User: The target is a plasmid stabilization protein from Pseudidiomarina.

Target sequence: MIFWEMDALQDRFEFYRFIHAENPIAAERADVHLVKAIQRLEQFPELGVKRPDLPGRFLVIPSLSLTVLYTHELKEAVTTVYILRAWHEKRHYPPPFKQPSANS

Starting binder: MTEAQRRRAERIIRDAVSEELKALFLRELATFARDTAGKSAETRERETQRFLNIMLRLAEFARARR

This is the structural model for those sequences.
């Protein structure tokens, strides 16, 4: 199972808007690609790089210039992935309490 | 937005698992409508359809919050 925290959902909409301003078709394809990359985490929850200074892992999606912060758990033989943030490469790594600007 | 697209958006928002998610969807739909307001009706309809597909995918993944 995959759950998007509210901050991550907002990040995902901002990512879509950022690409949509340049190319609406590319924006939809990028979101589909993001979803597919996230779905792989259900099978391979340890694909992302573990960060010892943060709870969770970072999955880099180079084709999208996007980094995804997530955690995972195994519950009743089901892997659950929690998407915490999604960060565009051109933005600073977000501090724990700050989101990318809505103007992106 | 066509009548069919409005009904689809209303269903997606109605079925959202939390009031917080419904508020996010309403806000993002309004922002999308504002961002596309200068485009032709045909273009707005096409791009709205793509945007609603994204909302639906999000609603499916967020259906069961812990």
């Amino acid at each position: 199972m995959i759950f998007w925290e509210m901050d991550a959902l907002q990040d995902r909409f901002e990512f879509y808007r950022f690409i949509h301003a340049e190319n609406p078709i590319a924006a939809e394809r990028a979101d589909v690609h993001l979803v597919k990359a996230i779905q792989r985490l259900e099978q391979f929850p340890e694909l992302g790089v573990k960060r010892p200074d943060l709870p969770g892992r970072f999955l880099v999606i180079p084709s999208l210039s996007l980094t995804v912060l997530y955690t995972h758990e195994l519950k009743e033989a089901v892997t659950t992935v929690y998407i915490l943030r999604a960060w565009h490469e051109k933005r600073h790594y977000p501090p724990p309490f700050k989101q990318p600007s809505a103007n992106s | 937005m066509t009548e069919a697209q409005r009904r689809r958006a209303e269903r997606i928002i109605r079925d959202a698992v939390s009031e917080e998610l419904k508020a996010l969807f309403l806000r993002e739909l309004a922002t999308f409508a504002r961002d596309t307001a200068g485009k032709s009706a045909e273009t707005r309809e096409r791009e709205t359809q793509r945007f609603l597909n994204i909302m639906l995918r999000l609603a499916e993944f967020a259906r069961a919050r812990r």

Model: The structures are modeled, so every effect on binding is a prediction rather than a measurement.

User: What does F25A do to the binder?

Model: F25A is predicted to diminish binding sharply. Phe25, on the binder's second helix, rests against target Phe13, whereas the alanine design yields no reliable pose. A methyl group probably leaves too much of that hydrophobic space empty. The starting design remains the parent.

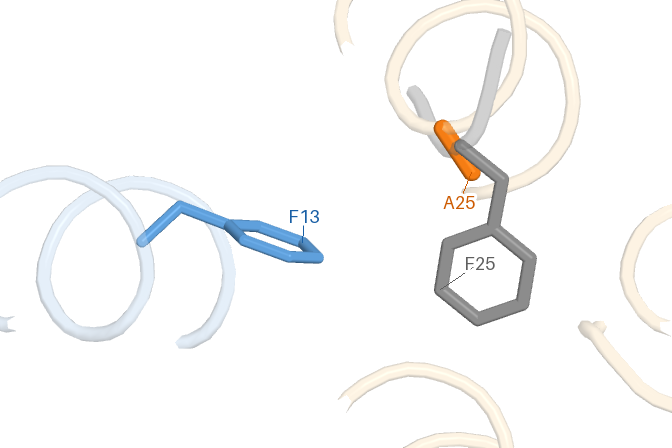
F25A overlaid on the parent's pose beside target Phe13, with the old side chain gray, the new one orange and the target blue. The close-ups each come from a single predicted structure, whose polar contacts are dashed; the text follows the consensus of the predictions, so the two can differ.

User: What about F61D?

Model: F61D is expected to enhance affinity greatly. On the binder's third helix, Phe61 lies against target Ile2 and Trp4, while Asp61 instead forms a salt bridge with target Arg12. Binder Arg57 also gains contact with target Val32. Since Arg57 sits close to that target arginine, a carboxylate nearby may ease the repulsion between their positive charges. This design becomes the parent.

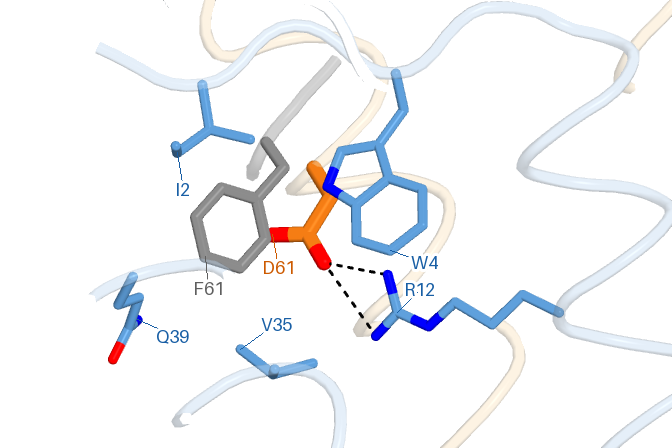
F61D with target Ile2, Trp4, Arg12, Val35 and Gln39.

User: How do T31Q and R65S fare together?

Model: The pair is predicted to boost binding. Binder Gln31 leans on target Arg17, as the threonine did. Near the binder's C-terminus, Ser65 keeps the arginine's contact with target Phe3 and adds hydrogen bonds to the target backbone at Ile2 and Trp4. Those bonds to a strand could explain the gain, but neither substitution is tested alone. Both are carried forward.

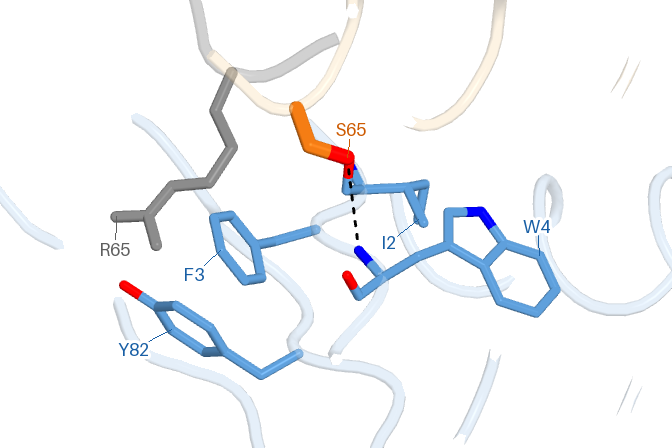
R65S with target Ile2, Phe3, Trp4 and Tyr82.

User: And R27F with D35Q?

Model: Predicted affinity is essentially unchanged. In the parent's second helix, Arg27 grazes target Gln10 and Asp35 grazes target Arg17. Phe27 is similarly peripheral, while Gln35 hydrogen-bonds to target His20 and touches target Ala21. Binder Arg50 also gains a salt bridge to target Glu28. The added contacts bring no net benefit, and the parent stays.

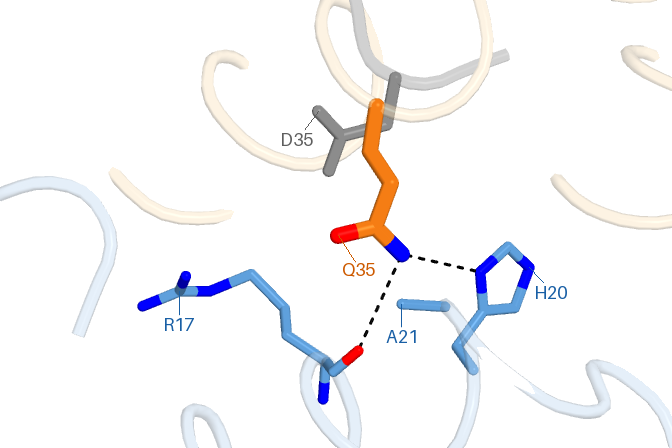
D35Q with target Arg17, His20 and Ala21.

User: What happens with R50Y and S65W?

Model: This design is a poorer predicted binder. Binder Tyr50 settles against target Ile25 and Glu28, which the arginine only brushed. Binder Trp65 still meets target Phe3 but lacks the serine's hydrogen bonds to the target backbone. Losing them may be the cost, although the two effects cannot be separated. Neither substitution is kept.

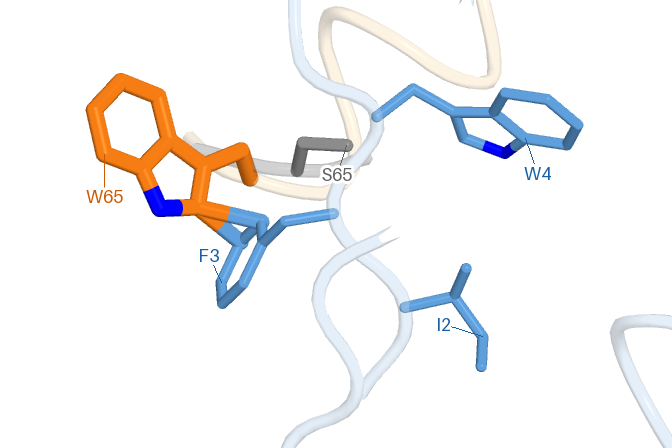
S65W with target Ile2, Phe3 and Trp4.

User: What is the effect of L58D?

Model: L58D is predicted to destabilize the complex. Leu58, on the binder's third helix, nestles among target Leu9, Arg12 and Phe13. Aspartate trades that packing for a salt bridge to Arg12, and binder Ser65 loses its hydrogen bond to target Ile2. The charge pair and some new contacts elsewhere apparently fail to make up for the lost nonpolar packing, so leucine stays.

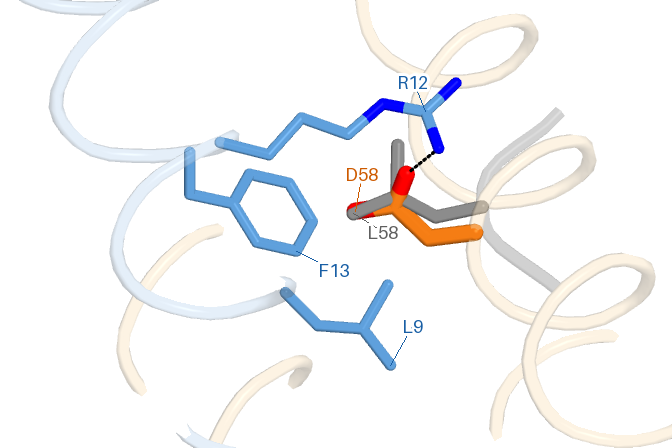
L58D with target Leu9, Arg12 and Phe13.

User: How does N53Y compare with the parent?

Model: The calculation disfavors N53Y. Binder Asn53, on the third helix, hardly reaches target Glu28, and tyrosine packs against it. However, among other shifts, binder Leu24 leaves target Leu9, binder Phe51 leaves target Tyr16, and binder Glu47 loses its hydrogen bond to target His20. The bulky ring may unsettle how the helices sit, and it is not adopted.

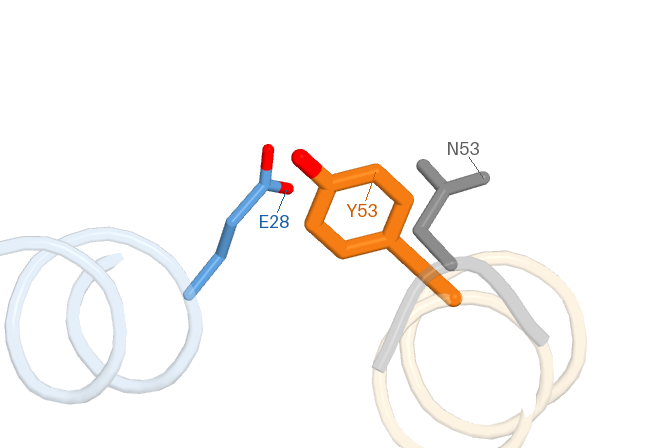
N53Y with target Glu28.

User: Suppose N53Y is combined with R57E.

Model: The combination is expected to reduce affinity greatly. Binder Arg57 forms salt bridges with target Glu28 and Asp31, but Glu57 loses them and only skims target Arg12. Binder Tyr53 makes little contact, and the same links to target His20 and Tyr16 disappear. Because N53Y alone costs less, placing a negative charge beside the target's acidic patch likely adds to the harm. The parent is retained.

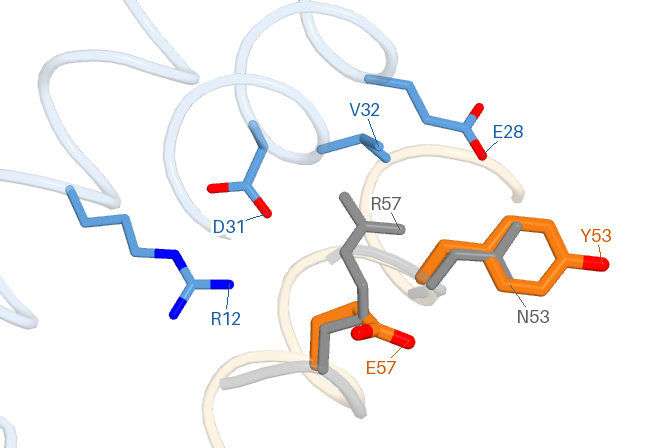
R57E and N53Y with target Arg12, Glu28, Asp31 and Val32.

User: And R57V on its own?

Model: R57V is strongly disfavored by the calculation. Valine cannot form the salt bridges and scarcely reaches target Arg12 and Asp31, while binder Leu58 loses contact with target Leu9. Binder Arg50 now pairs with target Glu28, without rescuing the design. Since even a neutral replacement fares badly, the reach and positive charge of Arg57 both seem to matter, and it stays.

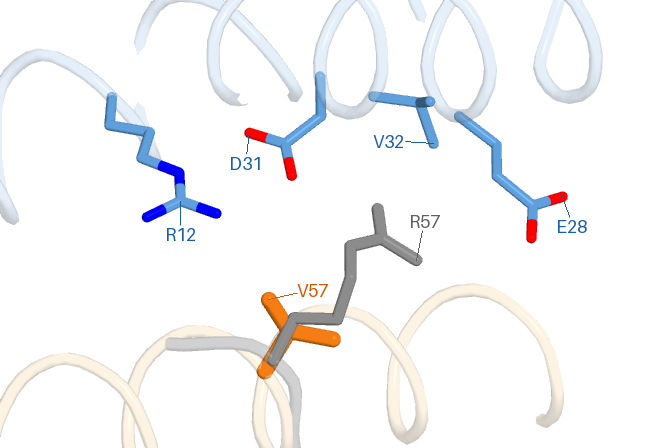
R57V with target Arg12, Glu28, Asp31 and Val32.

User: What do L24K and Q31M do?

Model: Together they are predicted to destabilize the complex severely. Leu24, on the binder's second helix, covers target Met6, Leu9, Gln10 and Phe13. Lysine gives up Met6 and Leu9 and brings a positive charge near target Arg17. Binder Met31 has only glancing contact with that arginine, where glutamine packed against it. Charge on a hydrophobic patch is a plausible cause, though either substitution could contribute. Both are dropped.

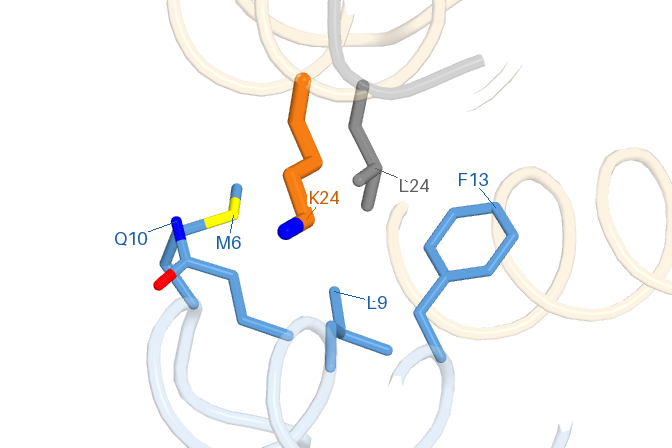
L24K with target Met6, Leu9, Gln10 and Phe13.

User: How about M55V?

Model: M55V gives a much poorer predicted binder. Both side chains touch target Phe13 from the binder's third helix, but with valine, binder Gln31, Glu47 and Phe51 lose their respective interactions with target Arg17, His20 and Tyr16. The long, flexible methionine may support a fit that a short, branched residue cannot. The parent keeps Met55.

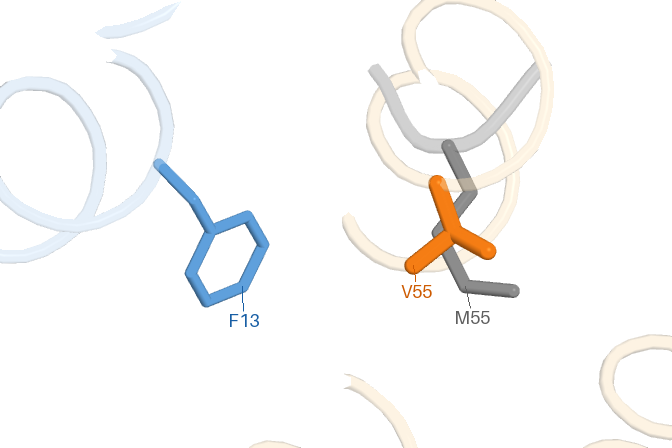
M55V with target Phe13.

User: What does L58I change?

Model: L58I is predicted to stabilize the complex substantially. Isoleucine contacts target Leu9, Arg12 and Phe13 just as leucine does, and binder Leu21 gains contact with target Met6. That contact also appears in disfavored designs, so the contacts do not explain so large a gain. Branching closer to the backbone may simply fit better here. This design is the new parent.

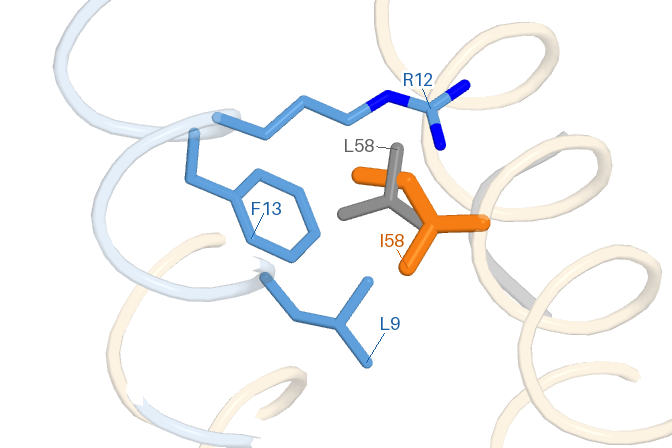
L58I with target Leu9, Arg12 and Phe13.

User: And I58V from there?

Model: I58V is expected to leave affinity about the same. Valine meets the same target residues, binder Ile54 gains contact with target Phe13, and binder Ser65 loses its hydrogen bonds to the target backbone. Taken with leucine and aspartate, this suggests that the position prefers a nonpolar, beta-branched side chain. Ile58 stays.

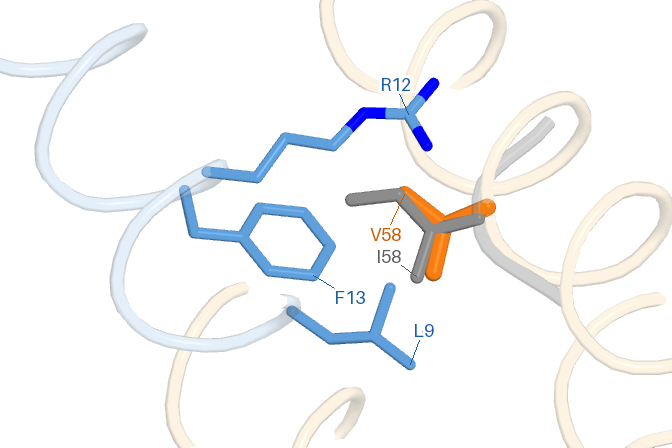
I58V with target Leu9, Arg12 and Phe13.

User: How does F25L fare?

Model: The calculation is indifferent to F25L. Binder Leu25 sits against target Phe13, as phenylalanine does. Given the alanine result, the position appears to need hydrophobic bulk, though not necessarily a ring. The parent keeps Phe25.

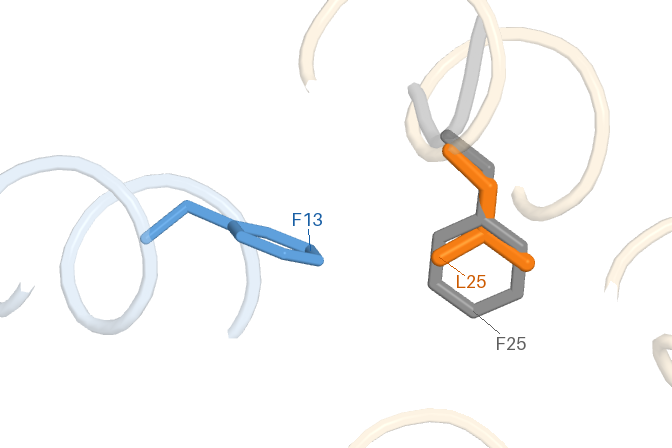
F25L with target Phe13.

User: What about E20V?

Model: Predicted binding hardly moves. On the binder's second helix, glutamate and valine both lie against target Met6, which suggests that this contact does not depend on charge. Glu20 is retained.

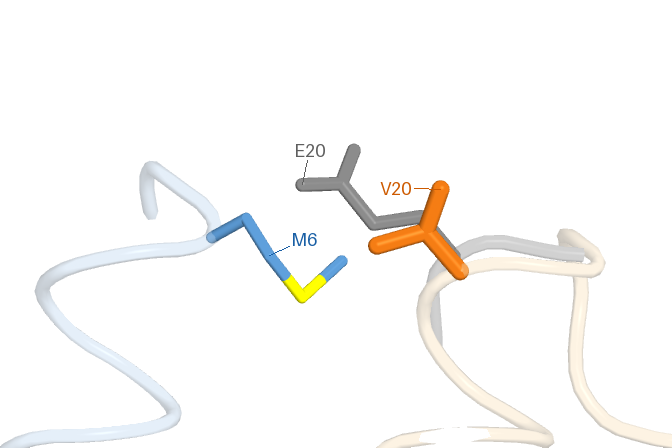
E20V with target Met6.

User: What happens with E28D and E47D?

Model: The pair is predicted to diminish binding markedly. Binder Asp28 keeps the glutamate's contact with target Phe13 and its salt bridge to target Arg17, and now packs against that arginine, which binder Gln31 ceases to do. Binder Asp47 touches target His20 but loses the hydrogen bond to it and the contact with target Pro24. With the charges preserved, side-chain length probably matters at one or both positions. The glutamates stay.

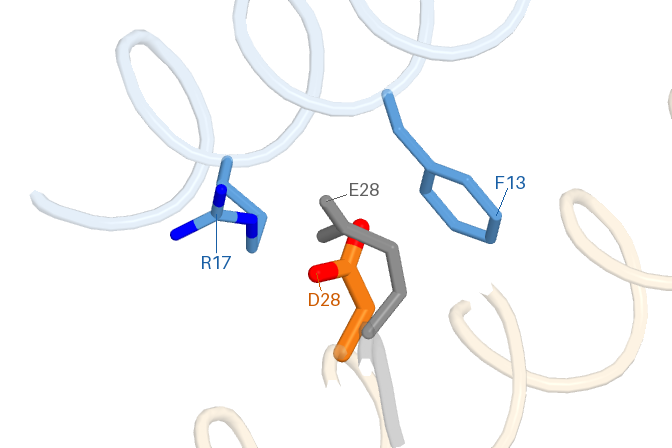
E28D with target Phe13 and Arg17.

User: And R27E?

Model: R27E is neutral in the calculation. Binder Arg27 only brushes target Gln10, and Glu27 makes no consistent target contact, so the position seems too peripheral for its charge to matter. The parent is unchanged.

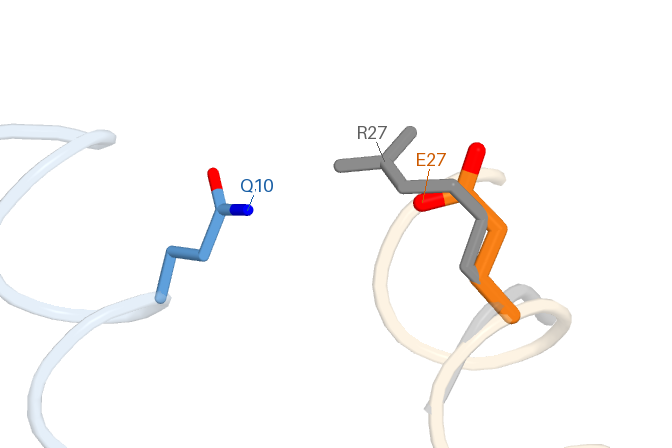
R27E with target Gln10.

User: Which design is best overall, and what does this target want from a binder?

Model: The best design carries T31Q, L58I, F61D and R65S, and is a far better predicted binder than the start.

Its sequence: MTEAQRRRAERIIRDAVSEELKALFLRELAQFARDTAGKSAETRERETQRFLNIMLRIAEDARASR

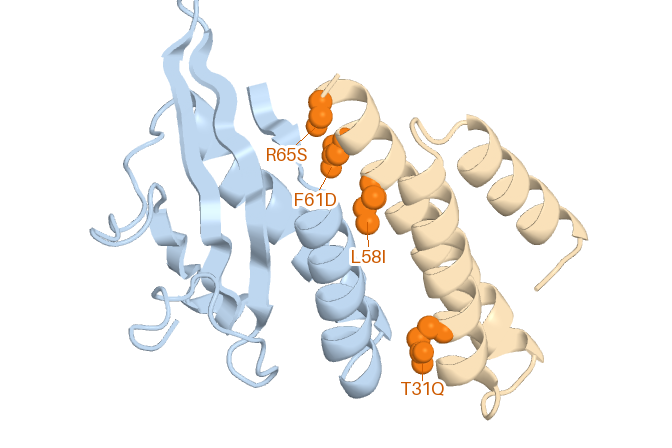
The whole final complex, with the target pale blue, the binder pale orange and the side chains that differ from the start as orange spheres.

The predictions favor a hydrophobic center around target Leu9 and Phe13. On the binder, that means Leu24, phenylalanine or leucine at 25, methionine at 55, and isoleucine or valine at 58, with Phe51 and Ile54 covering target Tyr16 alongside.

Around that center, they favor complementary charges: binder Asp61 for target Arg12, binder Arg57 for target Glu28 and Asp31, and binder Glu28 for target Arg17. Binder Glu47 hydrogen-bonds to target His20, and binder Ser65 to the target's N-terminal strand. The evidence for binder positions 24, 28, 31, 47 and 65 comes only from paired substitutions, so it is less certain.

Binder positions 20 and 27 tolerate the changes tried. The predictions argue against alanine at 25, valine at 55, tyrosine at 53, charges in the hydrophobic center, replacing Arg57, and shortening Glu28 and Glu47 together.